# Reading the interface between a minibinder and Csm2

The starting design is a 63-residue minibinder that lays two helices against a largely helical face of its target, the type III-A CRISPR-associated protein Csm2 from Marinitoga.

Target sequence: MSIDNVVNRIKNLKTFEDYDTEQMIKDAEIIAETAHKNGAKTNQIRKIHTHITKIYSAVSSRNLEDNIIPQDIKDEILFIKPLIAYNTVRNSNLSDLKRVLDPSIDKIKSIKSFEKFKKFYDSIVAYFKFYEENNKVNYKGGKR

Starting binder: PDFEKYNIEELKEIMDVLFDQQPNYERNPPPGVTLLQVADWYSEADEVYEAKEEAAEKAEAGQ

A model of the two together, with the target as the first chain:
Amino acid sequence: MSIDNVVNRIKNLKTFEDYDTEQMIKDAEIIAETAHKNGAKTNQIRKIHTHITKIYSAVSSRNLEDNIIPQDIKDEILFIKPLIAYNTVRNSNLSDLKRVLDPSIDKIKSIKSFEKFKKFYDSIVAYFKFYEENNKVNYKGGKR
Amino acid sequence: PDFEKYNIEELKEIMDVLFDQQPNYERNPPPGVTLLQVADWYSEADEVYEAKEEAAEKAEAGQ
């Protein structure tokens, strides 16, 4: 239900840069908590983030000033969809993440919208780590 | 780097280090090659990690 609301909100965006930041952060926490409860593994979440980071590195190295995504970068952004789909088949624990990310990618129309999308996923990863640590760290921290 | 020589626990530690480095390179953007290289190393390590995890799971399931 909460994921359904997030998916609908994203589908209603004209472009990803229009995503209200406060709501985006609240949604990222919901997504991260859901993925954690579904049993998603750290490396599964980070694999997608690392791919996004490679694209971000390519964008940053080009000093693009006109907010237009070059076609080769646009293609790399679109290839995130097959990456997610492939990993969801192998690890169905990612299905809710895929439901959110697929429409998000459709809203990446410009460099600014890609940069906001990266901040969205950064927030998901940060909250996922938060939920991981809360489950591992009981007081008296017996993990040593 | 040859990630095949590492066991599963060593790969986890390497991947944590490689992942934790990425935000620092974003904030202080060195030449893009450095951030890309760290991200490429993480992806390579992760491929090896998943292959070893899958092999270990199959060995346990087959025993």

Every structure and outcome here is a prediction model's view of the interface, not a laboratory measurement.

On the binder's first helix, D16 forms a salt bridge with target R46, F19 rests against target R46, H49 and V125, and E26 meets target Y56 and K118. On the second, L35 lies against target T53 and S57, while binder L36, A39, D40 and S43 gather around target K54. Farther along, binder Y42 covers target R46 and T50, and binder D46, Y49 and E50 face a polar patch formed by target N43, K47 and R90.

Mutations are always in the binder. Each mutant is built from and compared with the reference, meaning the best design so far.

## The second helix

Does D46A bring any binding benefit? None; it is a predicted liability. The aspartate hydrogen-bonds to target N43 and pairs with the positive charge of target K47. Alanine can do neither, which may be why the mutant cannot be placed reliably on the target.

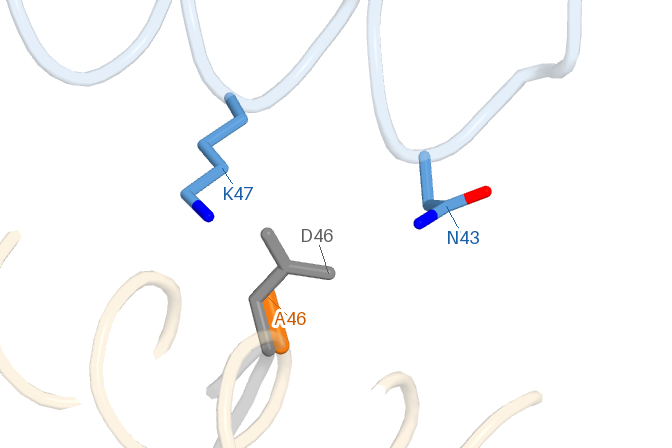
D46A beside target N43 and K47, with the old side chain gray, the new one orange and target residues blue. Dashes in these pictures mark polar contacts in a single prediction; only those that persist from model to model count as bonds in the text.

Does the L35Q+D40W mutant bind more tightly or more loosely than the reference? More loosely, by prediction. A polar glutamine replaces the leucine against target T53 and S57, and a bulky tryptophan replaces the acid paired with target K54. No dependable binding arrangement emerges, and either mutation or both could be responsible.

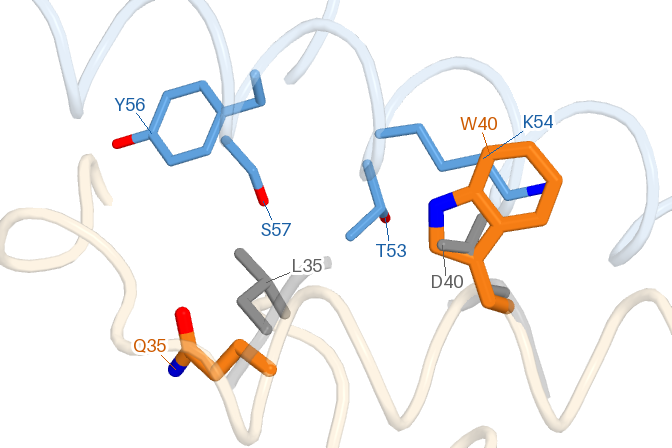
L35Q+D40W with target T53, K54, Y56 and S57.

Is the binder improved by Y42F? It appears not; predicted binding worsens. The tyrosine lies against target R46 and T50. Phenylalanine keeps the ring and drops only the hydroxyl, yet the binder's placement becomes uncertain. The hydroxyl seems to matter, though the contacts do not show why.

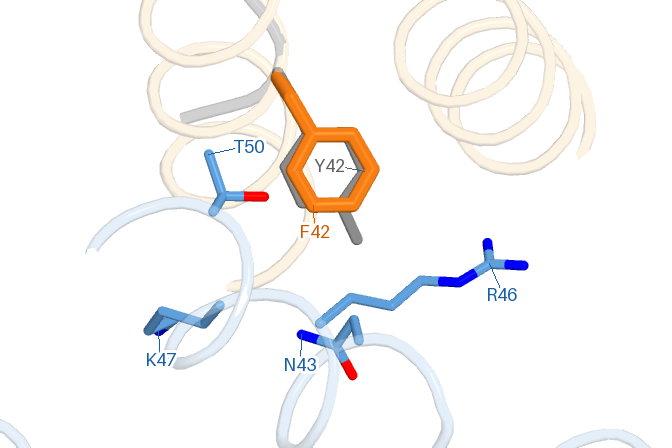
Y42F laid onto the reference's pose, with target N43, R46, K47 and T50.

Is D40E an upgrade over the reference? No, it is a sideways move in computed binding. The longer glutamate keeps the charge but only grazes target K54, suggesting that the aspartate's salt bridge is dispensable. The starting design remains the reference.

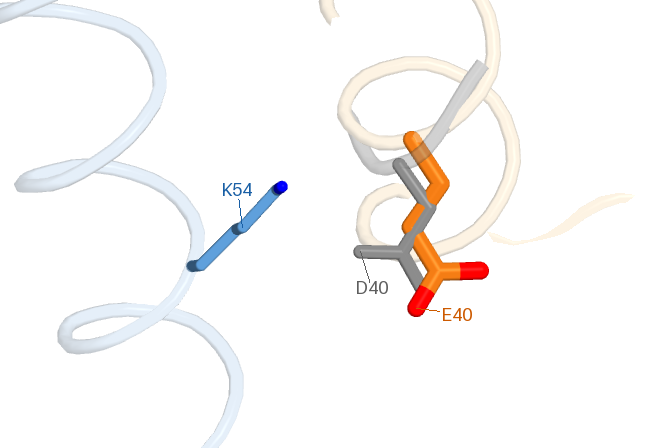
D40E beside target K54.

## The target helix from N43 to S57

Following Q22M, how does the binder compare with the reference? It is predicted to bind better. Glutamine, on the first helix, only brushes target H49, T50 and T53, whereas methionine settles against T53. Its flexible, nonpolar chain probably suits the threonine's methyl group. Q22M is carried forward.

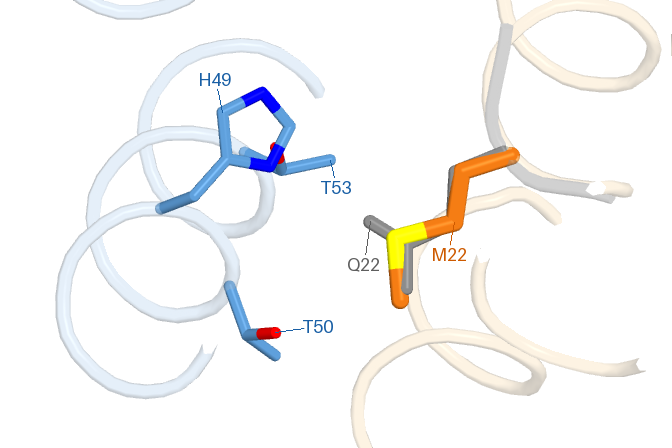
Q22M with target H49, T50 and T53.

What does D46T do to affinity? Predicted affinity decreases. Threonine can form hydrogen bonds, but it is branched and uncharged, and the complex becomes uncertain, as it does with alanine. Both results suggest that target N43 and K47 favor a carboxylate here.

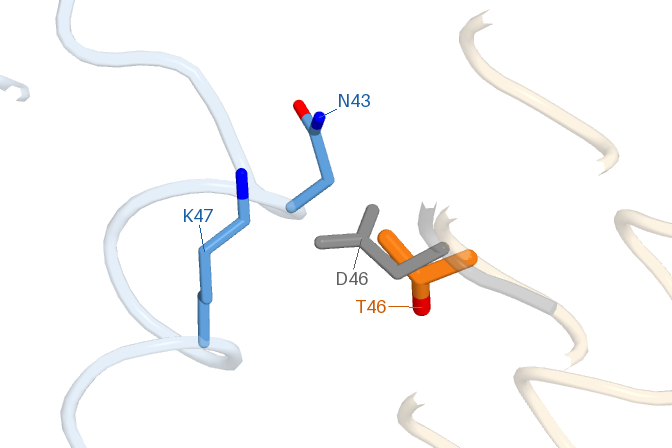
D46T beside target N43 and K47.

Is anything gained from L35Y? Nothing; it is a large liability for modelled binding. A broad ring replaces the leucine against target T53 and S57, and the model no longer finds a convincing fit. The ring may be too large for this spot.

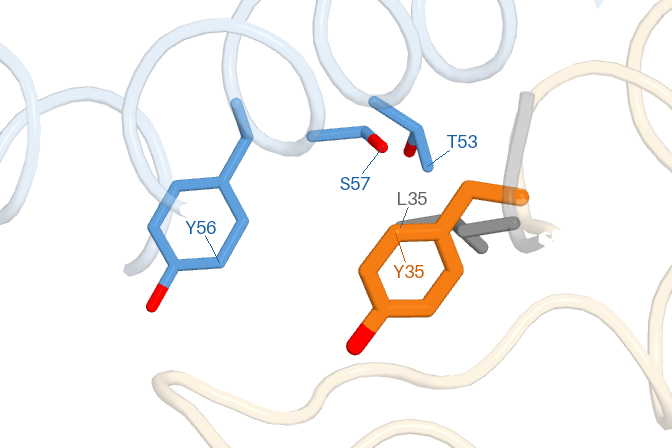
L35Y with target T53, Y56 and S57.

Does D40N+G62A make the binder hold on more tightly or more loosely? More tightly than the reference, the model predicts. Asparagine trades the salt bridge to target K54 for a hydrogen bond. Binder position 62, at the end of the second helix, makes no lasting target contact before or after, although alanine generally favors a helix more than glycine does. Neither mutation is tested alone, so the credit cannot be divided. Both join the reference.

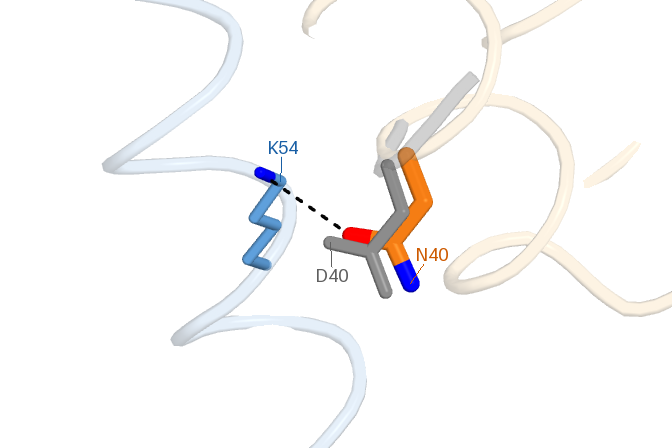
D40N beside target K54.

Does E50I improve the binder? It appears not; computed binding weakens. Glutamate hydrogen-bonds to target N43 and forms salt bridges with target K47 and R90, while isoleucine scarcely reaches K47. Binder D46 also loses its hydrogen bond to target N43, and binder Y49 its packing there, so the acid may help seat this whole stretch of helix.

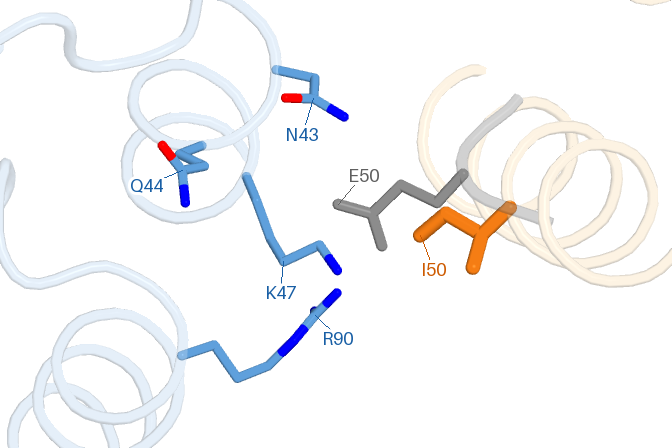
E50I with target N43, Q44, K47 and R90.

Is L35F an upgrade? No, it is a steep downgrade in predicted binding. In the current reference, leucine nestles against target T53, Y56 and S57; with phenylalanine, the binder has no trustworthy placement. This echoes tyrosine and suggests that shape matters here as well as hydrophobicity.

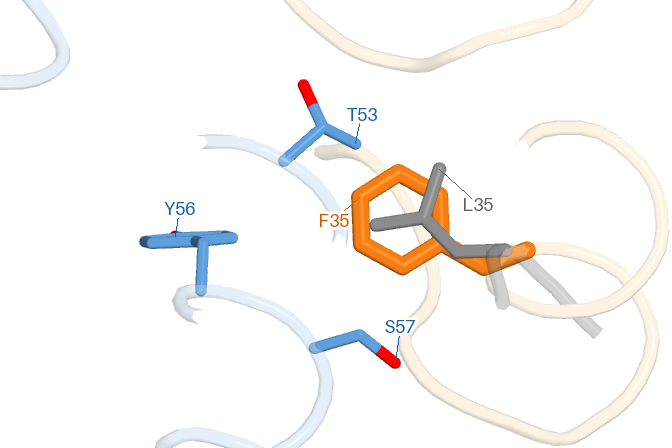
L35F with target T53, Y56 and S57.

## The first helix

After M22N, how does the binder measure up? It is expected to bind far worse than the reference. Methionine rests on target T53, but the shorter, polar asparagine leaves the binding arrangement in doubt. Since methionine also outperforms glutamine, reach and nonpolar character probably both count.

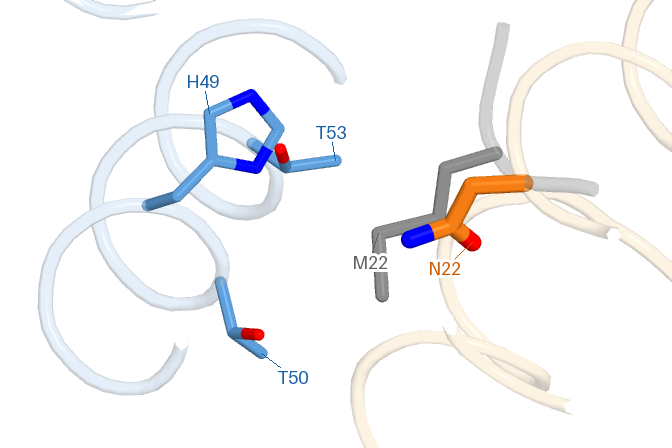
M22N with target H49, T50 and T53.

How does F19S affect affinity? Computed affinity falls. Phenylalanine spans target R46, H49 and V125. Serine touches R46 and hydrogen-bonds to it but gives up the other partners, and binder L35 loses contact with target S57. The new bond apparently cannot repay the lost packing.

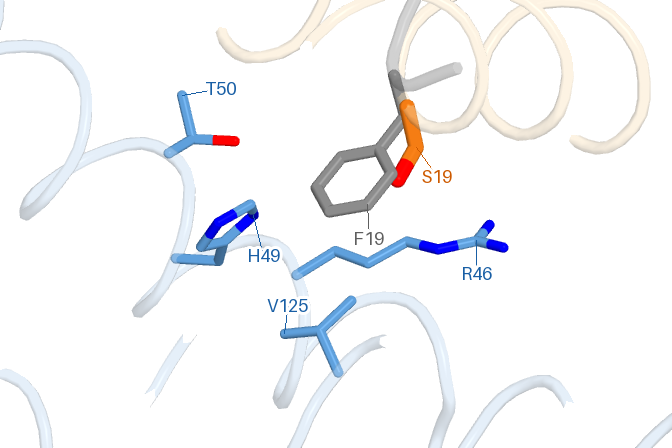
F19S with target R46, H49, T50 and V125.

Is there any benefit from F19A? None; it is a liability for predicted binding. Alanine still meets target R46 but falls short of H49 and V125. As with serine, a small side chain seems to leave too much of this surface uncovered.

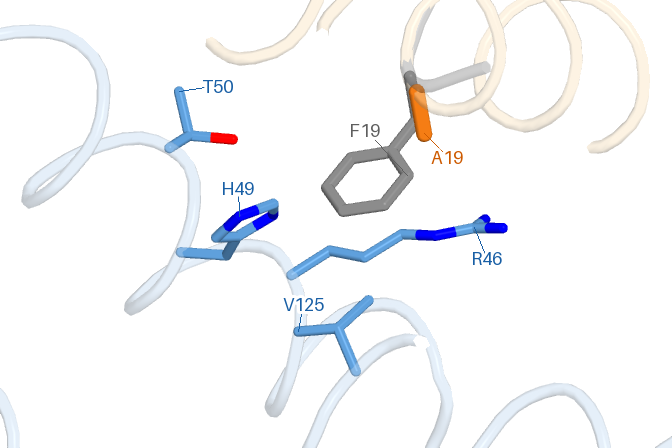
F19A with target R46, H49, T50 and V125.

Would you expect F19H to tighten or loosen binding? Neither, as it turns out; the mutant is predicted to bind about as well. Histidine lies against target R46 and hydrogen-bonds to both R46 and H49, while binder M22 gains contact with target T50. These gains may offset the lost packing on target H49 and V125. The reference keeps F19.

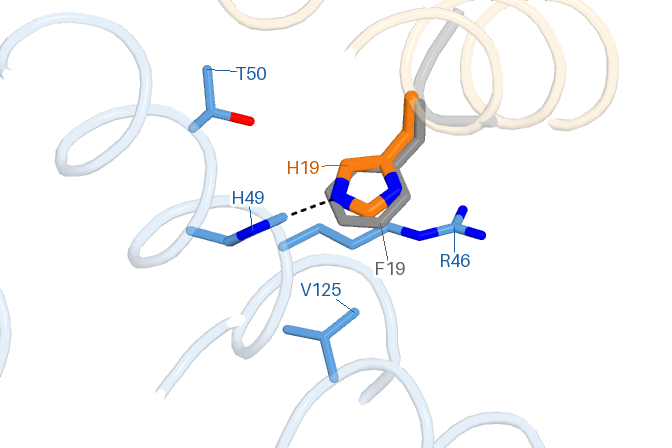
F19H with target R46, H49, T50 and V125.

## The target loop at K41

Is the binder improved by E57D? It appears not; predicted binding hardly changes. The glutamate, late in the second helix, only skims target K41, and the shorter aspartate makes no consistent contact. There is probably little to lose in this reference, and E57 stays.

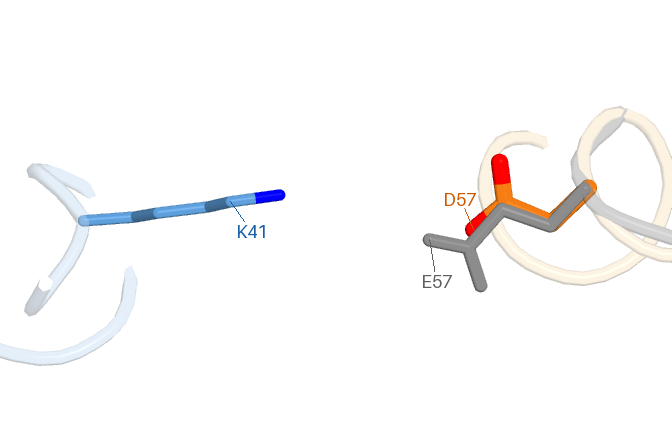
E57D beside target K41.

## The target surface around H49 and T53

Is P23W an upgrade over the reference? Yes, a large one in predicted binding. Proline has no regular partner on the target, whereas tryptophan reaches from the first helix to target H49, D122, V125 and A126. Nearby, binder M22 gains contact with target T50, and binder E26 switches from packing against target Y56 to hydrogen-bonding with it. Salt bridges from binder D20 to target K129 and from binder E26 to target K118 disappear. The newly covered surface plausibly outweighs those losses, and removing proline may also ease the helix. P23W is carried forward.

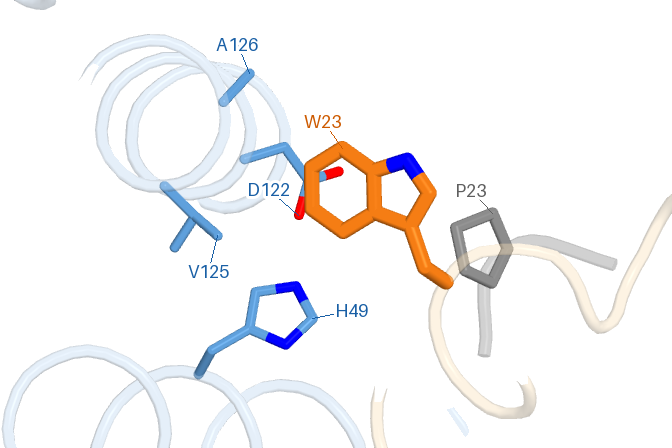
P23W with target H49, D122, V125 and A126.

Following L35M+A39G, how does the binder compare? It is predicted to bind far worse than the reference. Leucine fits against target T53 and S57, and alanine against target K54, but the double mutant has no reliable position. Methionine is more flexible than leucine, while glycine removes a methyl group and tends to loosen helices. Either or both could explain the drop, and neither is kept.

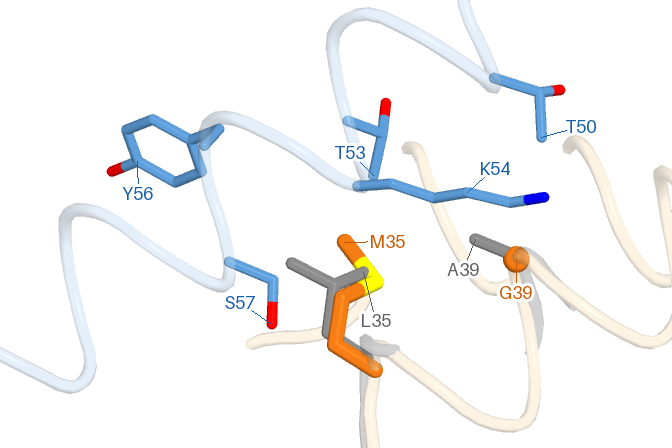
L35M+A39G laid onto the reference's pose, with target T50, T53, K54, Y56 and S57.

## The whole interface

The best design carries Q22M+P23W+D40N+G62A. Its interface is modelled with confidence, and it is predicted to bind far better than the starting design.

Final binder: PDFEKYNIEELKEIMDVLFDQMWNYERNPPPGVTLLQVANWYSEADEVYEAKEEAAEKAEAAQ

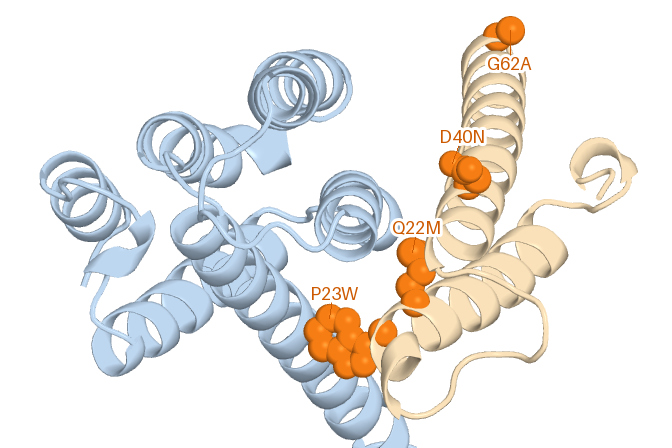
The final complex, with the target pale blue, the binder pale orange and the side chains that differ from the start as orange spheres.

On the binder's first helix, the predictions favor substantial packing: tryptophan at 23 over target H49, D122, V125 and A126, methionine at 22 against target T50 and T53, and a ring at 19, either phenylalanine or histidine, beside target R46. They disfavor small residues at 19 and polar amides at 22.

On the second helix, they favor leucine at 35 against target T53 and S57, tyrosine over phenylalanine at 42, and acids at 46 and 50 facing the patch of target N43, K47 and R90. Position 40 seems not to need a salt bridge, and asparagine is favored there in the company of alanine at 62. By these predictions, the changes to avoid on this helix are removing either of those acids, combining L35M with A39G, and putting phenylalanine or tyrosine at 35.